Interviewer: What surface does the binder cover on this bacterial histidine phosphatase family protein?

Target: MKTLTLIRHAKSSWEHLGLPDIDRPLNPRGQRDAPRMGQRLKQAGVSFEAIIASPATRALETARMIAAQTSFPEEAIVIDRDIYAAPVGRLLTLAQRLDDALERIALVGHNPGFGQLASRLSPAFRYHLPTCGVVRLETDADSWRQVQPGSMRLIDFDYPKRAD

Starting 80-residue minibinder: DERKRLELKREFQRLLEKLEKKLAKMGFSPAFIRGFRRYVKTQKARYPPSEDDLDDLQDYYLAFVQKYKYEKEEEEERRQ

Computed backbone of the complex, before any changes:
């Protein structure tokens, strides 16, 4: 059983006008939402064998807060530049090349690619993926290389403004 | 409240104009920039307005530029 969790970075700040986009951090709402969503994952019994994040500050900050809440070591977070603003086709290829020894993997990145990937892998996902939205997908496949359009089941979609 | 909605709309328009100017500064054609504006409108029309609109607009900008880069790479591969 392979489980792919897609996490869009939490809400970012627009108060630092001189920063390059890659360096733009979370705002106060994003700083509250990320650990809250991590707590919901923990309470659902979700754990990860890998967390792979875009190098963008907002994505890495989100990944760190999710890691803290799910008992994943911060230093084990993998930074993959190919996630930054990646189109859905490149994200699909990245998913297909994931390490088959790992069964529970989280990716932390950006729309529209992340929302499009979720819909591509599971057509039941027909929603806007909001900031800090979490989509959990699963497959019975033995290899990540078998991940294709329509090949995964949507097992959960959660986000900060969903009723507790 | 209505004041927050109006302020968000103004911020969205300011960011959109800034991103279009950024594309022009990078040497992209007026046709490319019009394509970006249409892309943003198409993406916004798919979903209800939300508090994430600024994050979405920036993401649409980054995705639009990145898509152009990958299309150029694919053209080069076919020519070889």

Designer: Mostly loops. The binder's third helix and the loop before it lie across the target's basic R8, K11 and R24, with target W14, P87, P112 and H128 nearby. All structures and binding effects here are computed, not measured.

Interviewer: The first candidate mutates the binder with E51Q+L54F. Loop residue E51 forms a salt bridge with target K161 and a backbone hydrogen bond to target K11, while L54, in helix 3, rests on target W14. Is binding preserved, improved, or reduced?

Designer: Reduced, by prediction. F54 still meets the tryptophan, but neutral Q51 loses both bonds, and binder D55 loses its salt bridge to target K11. Lost charge pairing may be responsible, though the mutations aren't separated.

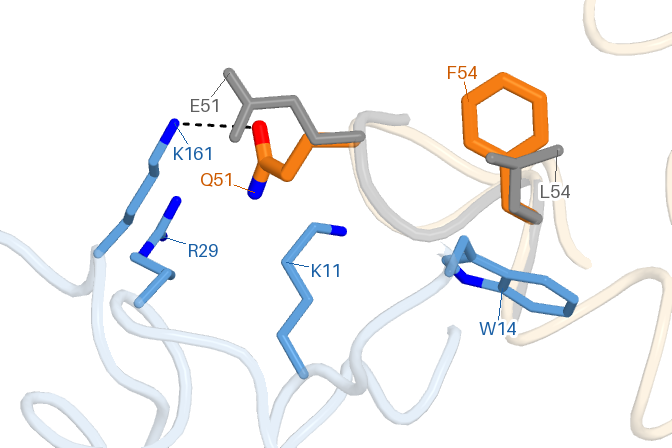
E51Q+L54F near target K11, W14 and K161, with old side chains gray, new ones orange and target residues blue. In every panel, a dashed line is a polar contact in that particular model; the discussion ignores those that don't recur across predictions.

Interviewer: In helix 3, D55 pairs with target K11 and R24 and bonds to S12, and A63 touches target P112. Does D55E+A63L improve complementarity?

Designer: Yes, predicted binding improves, making this the parent, the design to beat. E55 gives up target K11, keeps R24 and adds H9 and the S12 backbone. L63 spans target P87 and P112. Longer reach could help at either position.

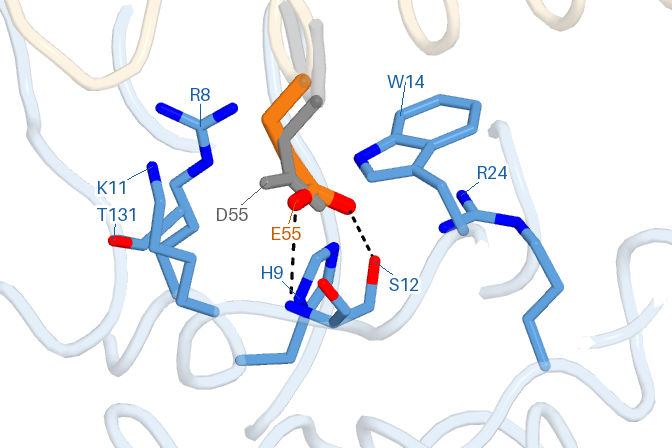
D55E among target H9, K11, S12 and R24.

Interviewer: E51 now pairs with target R29 and K161. Q58, in helix 3, lies against target W14 and hydrogen-bonds to D21. Say we engineer E51D+Q58R. Gain, loss, or no real change?

Designer: No real change is predicted, so the parent stays. D51 keeps both salt bridges, suggesting either acid serves. The new arginine loses the bond to target D21 and approaches like-charged R24, though it also packs against it.

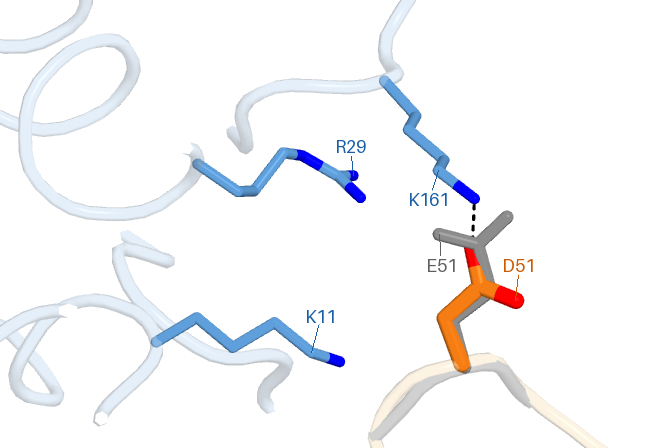
E51D beside target K11, R29 and K161.

Interviewer: Along helix 3, D59 pairs with target R8, and Q66 bonds to the backbone of target Y84. Estimate whether D59R+Q66H improves, impairs, or maintains binding.

Designer: It likely impairs it severely. No reliable bound arrangement emerges, so there are no new contacts to read. An arginine facing target R8 is a plausible cause, but Q66H may contribute.

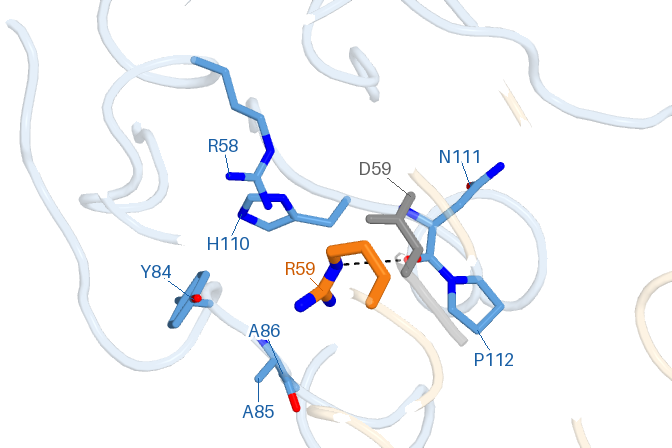
D59R near target R58, H110 and N111.

Interviewer: E55 engages target H9, S12, R24 and T131. What happens to binding with E55P?

Designer: It is greatly reduced in the model. Proline retains only the contact with target T131, and binder D52 loses its salt bridge to target K11. Proline has no charge and may also distort the helix.

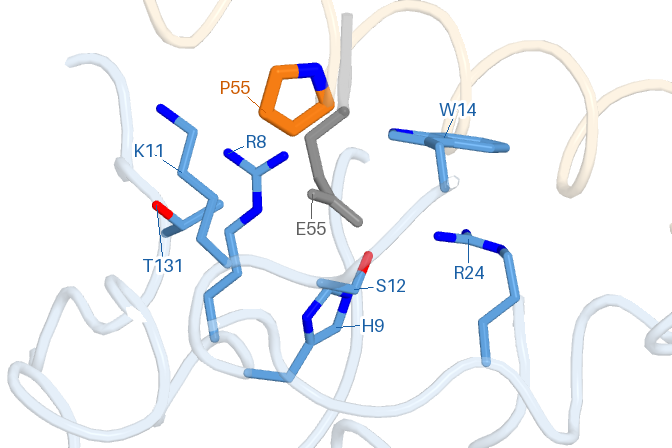
E55P near target S12, R24 and T131.

Interviewer: Loop residue Y47 leans on target Y127 and H128, and L63 covers the two target prolines. Does Y47L+L63E make a better fit?

Designer: No, predicted binding worsens sharply. L47 reaches only target H128. E63 still touches both prolines, but a charge on those nonpolar rings is probably costly. Either mutation could contribute.

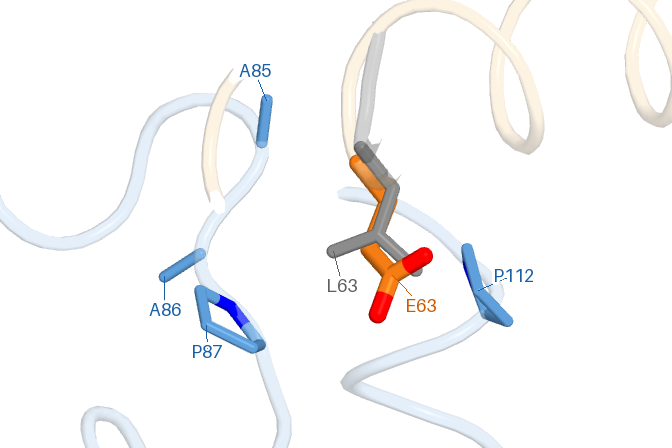
L63E beside target P87 and P112.

Interviewer: Take S50V+Q58K. Loop residue S50 grazes target H128, and Q58 meets target W14 and D21. Gain, loss, or no real change?

Designer: A large predicted loss. V50 remains marginal, while K58 drops the bond to target D21 and sits near R24. Repulsion is possible, but arginine was tolerated here alongside E51D, so the contacts don't explain a loss this big.

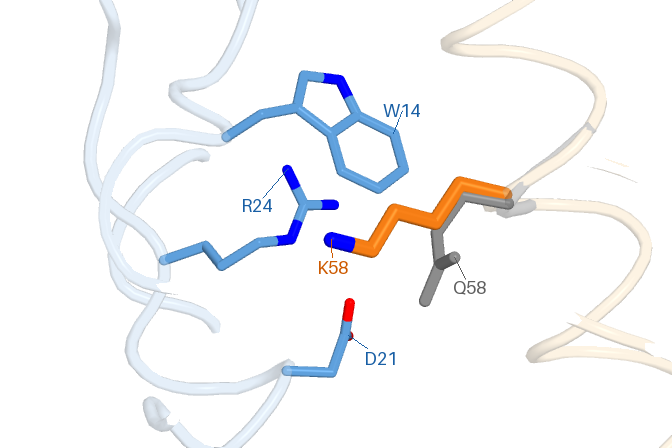
Q58K near target W14, D21 and R24.

Interviewer: D59 touches target N111 as well as pairing with R8. What is your estimate for D59E?

Designer: It likely improves binding, and becomes the parent. E59 keeps target R8, packs against H110 and adds hydrogen bonds to H9 and the N111 backbone. One extra methylene apparently carries the same charge deeper into this polar pocket.

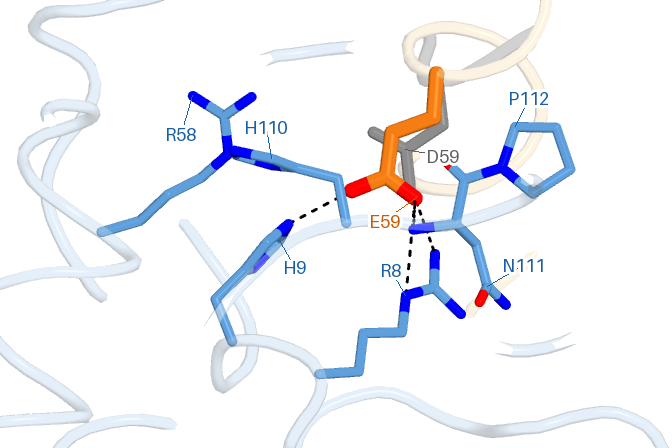
D59E among target R8, H9, H110 and N111.

Interviewer: Q58 still bonds to target D21, and K67, in helix 3, rests on target P87. Is binding preserved, improved, or reduced following Q58D+K67R?

Designer: Reduced, the prediction says. D58 gains a salt bridge to target R24 but now faces D21 with a like charge, and R67 hardly reaches the proline. With opposite target charges so close together, neutral glutamine may be the easier fit.

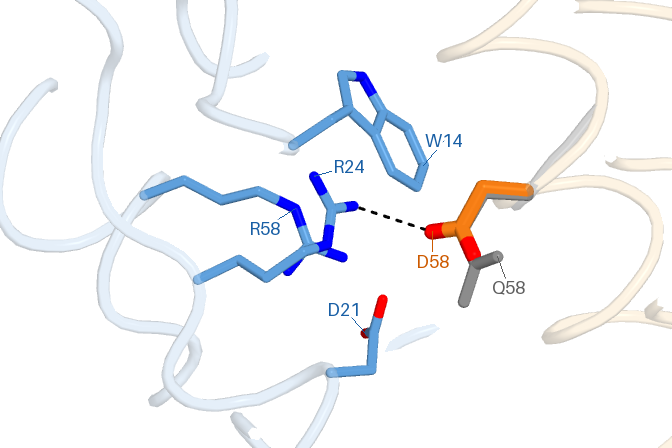
Q58D near target W14, D21 and R24.

Interviewer: E55 still holds target S12 and R24. Does E55H improve complementarity?

Designer: No, modelled binding is far weaker. Histidine keeps the hydrogen bonds to target S12 and packs against K11 and W14, but the R24 salt bridge goes. Hydrogen bonding seems not to replace the negative charge.

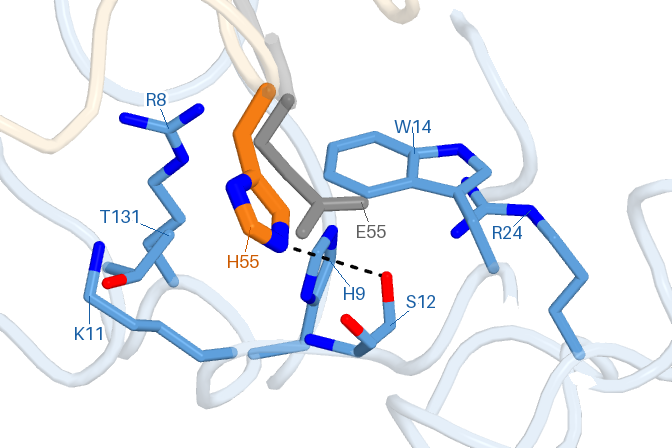
E55H among target K11, S12, W14 and R24.

Interviewer: Say we make Y47F, where tyrosine touches target Y127 and H128. Gain or loss, if either?

Designer: No real change is expected, and the parent stands. F47 keeps only the contact with target H128, so the hydroxyl and the touch on Y127 appear dispensable.

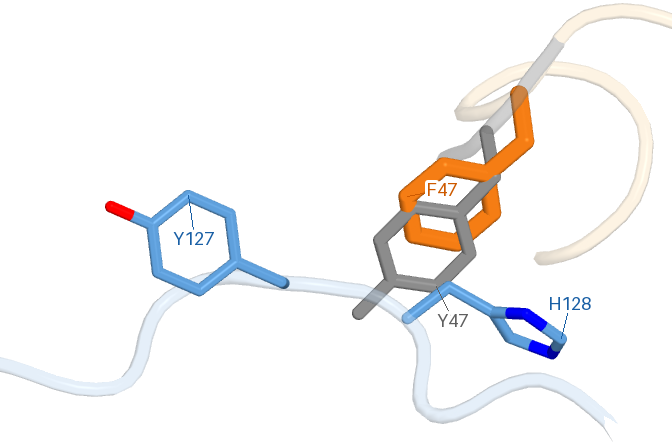
Y47F beside target Y127 and H128.

Interviewer: With Y47 on those same target rings and K67 on target P87, estimate the effect of Y47P+K67Q.

Designer: It likely improves binding, and both mutations enter the parent. P47 makes a backbone-to-backbone hydrogen bond with target H128, and Q67 stays on P87. In helix 2, binder Q43 gains a bond to target H128 and binder Y39 meets target P112. Proline may set the loop in a useful shape, though its share isn't isolated.

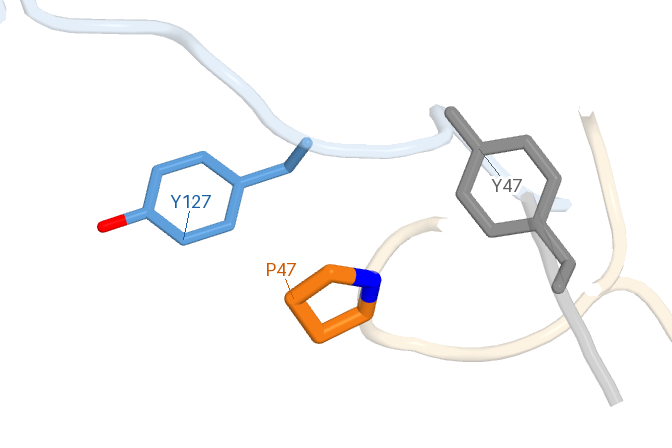
Y47P near target Y127, with the old binder overlaid on the new pose.

Interviewer: E55 now pairs with target R24 and R58, and L62, in helix 3, lies against target D21. How does binding fare with E55Y+L62Q?

Designer: It is much reduced in the prediction, and the binder shifts. Y55 bonds to target S12 but forms neither salt bridge, while Q62 meets target W14 instead. This fits a need for an acid at 55, though L62Q may add to the loss.

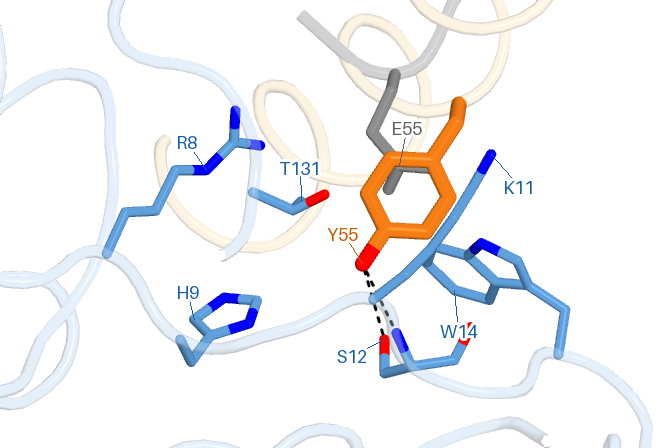
E55Y near target K11, S12 and W14, with the old binder overlaid on the new pose.

Interviewer: S50 now packs against target H128, and Y70, in helix 3, against target P87 and R90. Does S50M+Y70R improve the fit?

Designer: No, computed binding worsens greatly. M50 finds no lasting contact, and R70 leaves the proline and sits against like-charged target R90. Binder Q43 also loses target H128. Repulsion and lost packing could both matter.

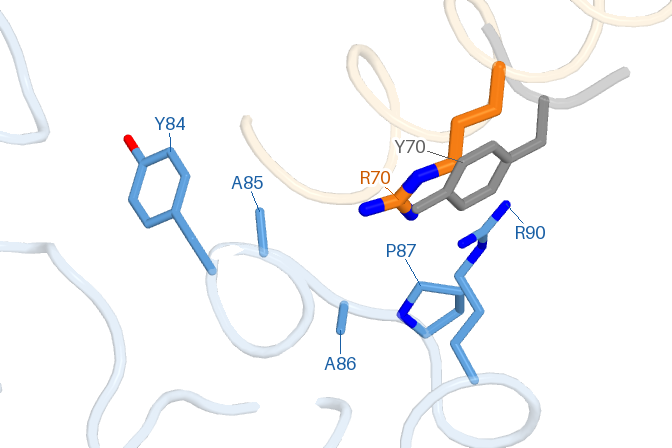
Y70R near target P87 and R90.

Interviewer: Q66 only brushes target Y84, A85 and P87, while Q67 rests on that proline. With Q66M+Q67W, is it gain, loss, or no real change?

Designer: A heavy predicted loss. M66 just skims target A85, W67 has no stable partner, and binder Q43 again lets go of target H128. The added nonpolar bulk apparently finds nothing to fill.

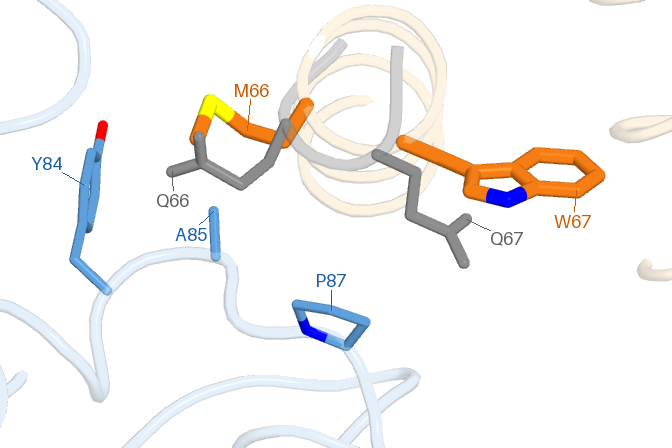
Q66M+Q67W near target Y84, A85 and P87.

Interviewer: Q43 hydrogen-bonds to target H128, and loop residue R46 lies along target Y127 and H128. Estimate whether Q43L+R46T improves, impairs, or maintains binding.

Designer: It likely impairs it badly. Neither replacement holds the target, the binder moves, and its P47 loses the backbone bond while its P48 leaves target P130 and F157. These contacts probably support one another.

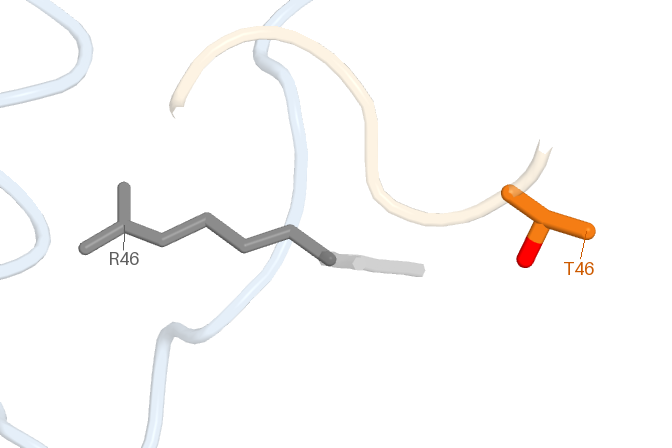
R46T, with the old binder overlaid on the new pose and no target residue close enough to draw.

Interviewer: Q43 and P47 both bond to target H128. Is binding preserved, improved, or reduced following Q43Y+P47N?

Designer: Strongly reduced, by prediction. Y43 touches the histidine without a hydrogen bond, N47 makes no consistent contact, and the binder shifts, with its R46 leaving target Y127 and H128. The loop's shape may be lost, though either mutation could be responsible.

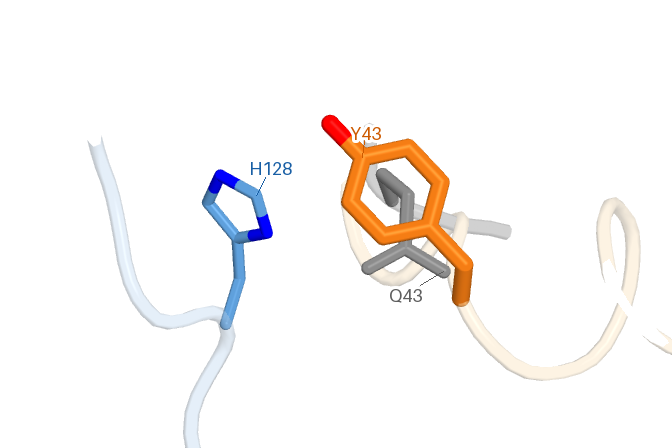
Q43Y beside target H128.

Interviewer: Which design comes out best?

Designer: The one carrying Y47P+D55E+D59E+A63L+K67Q. It is predicted to bind far better than the start, with a confidently modelled interface.

Final sequence: DERKRLELKREFQRLLEKLEKKLAKMGFSPAFIRGFRRYVKTQKARPPPSEDDLEDLQEYYLLFVQQYKYEKEEEEERRQ

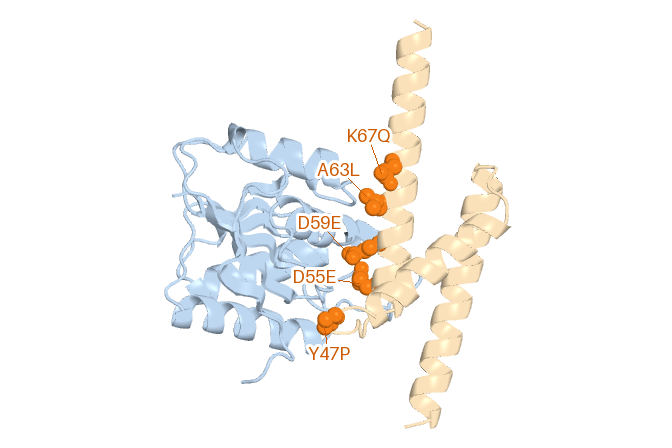
The final complex, with the target pale blue, the binder pale orange and the side chains changed from the start as orange spheres.

Interviewer: So what does this target want from a binder?

Designer: The predictions favor acids facing its basic pocket. Glutamate at binder 59 reaches target R8, H9 and R58, and glutamate at 55 reaches target S12, R24 and R58. Binder D52 and D56 add salt bridges, and either acid seems acceptable at 51.

Around that center, they favor leucine at binder 63 over target P87 and P112, tyrosine at 70 against target R90, and glutamine at 58 beside target W14 and D21. At target H128, the best arrangement combines binder Q43, R46 and the backbone of P47.

They argue against replacing the acid at 55, and less firmly, because those mutations come in pairs, against positive charge at 59 or 70, an acid at 63, nonpolar bulk at 66 and 67, and giving up the hydrogen bonds to target H128.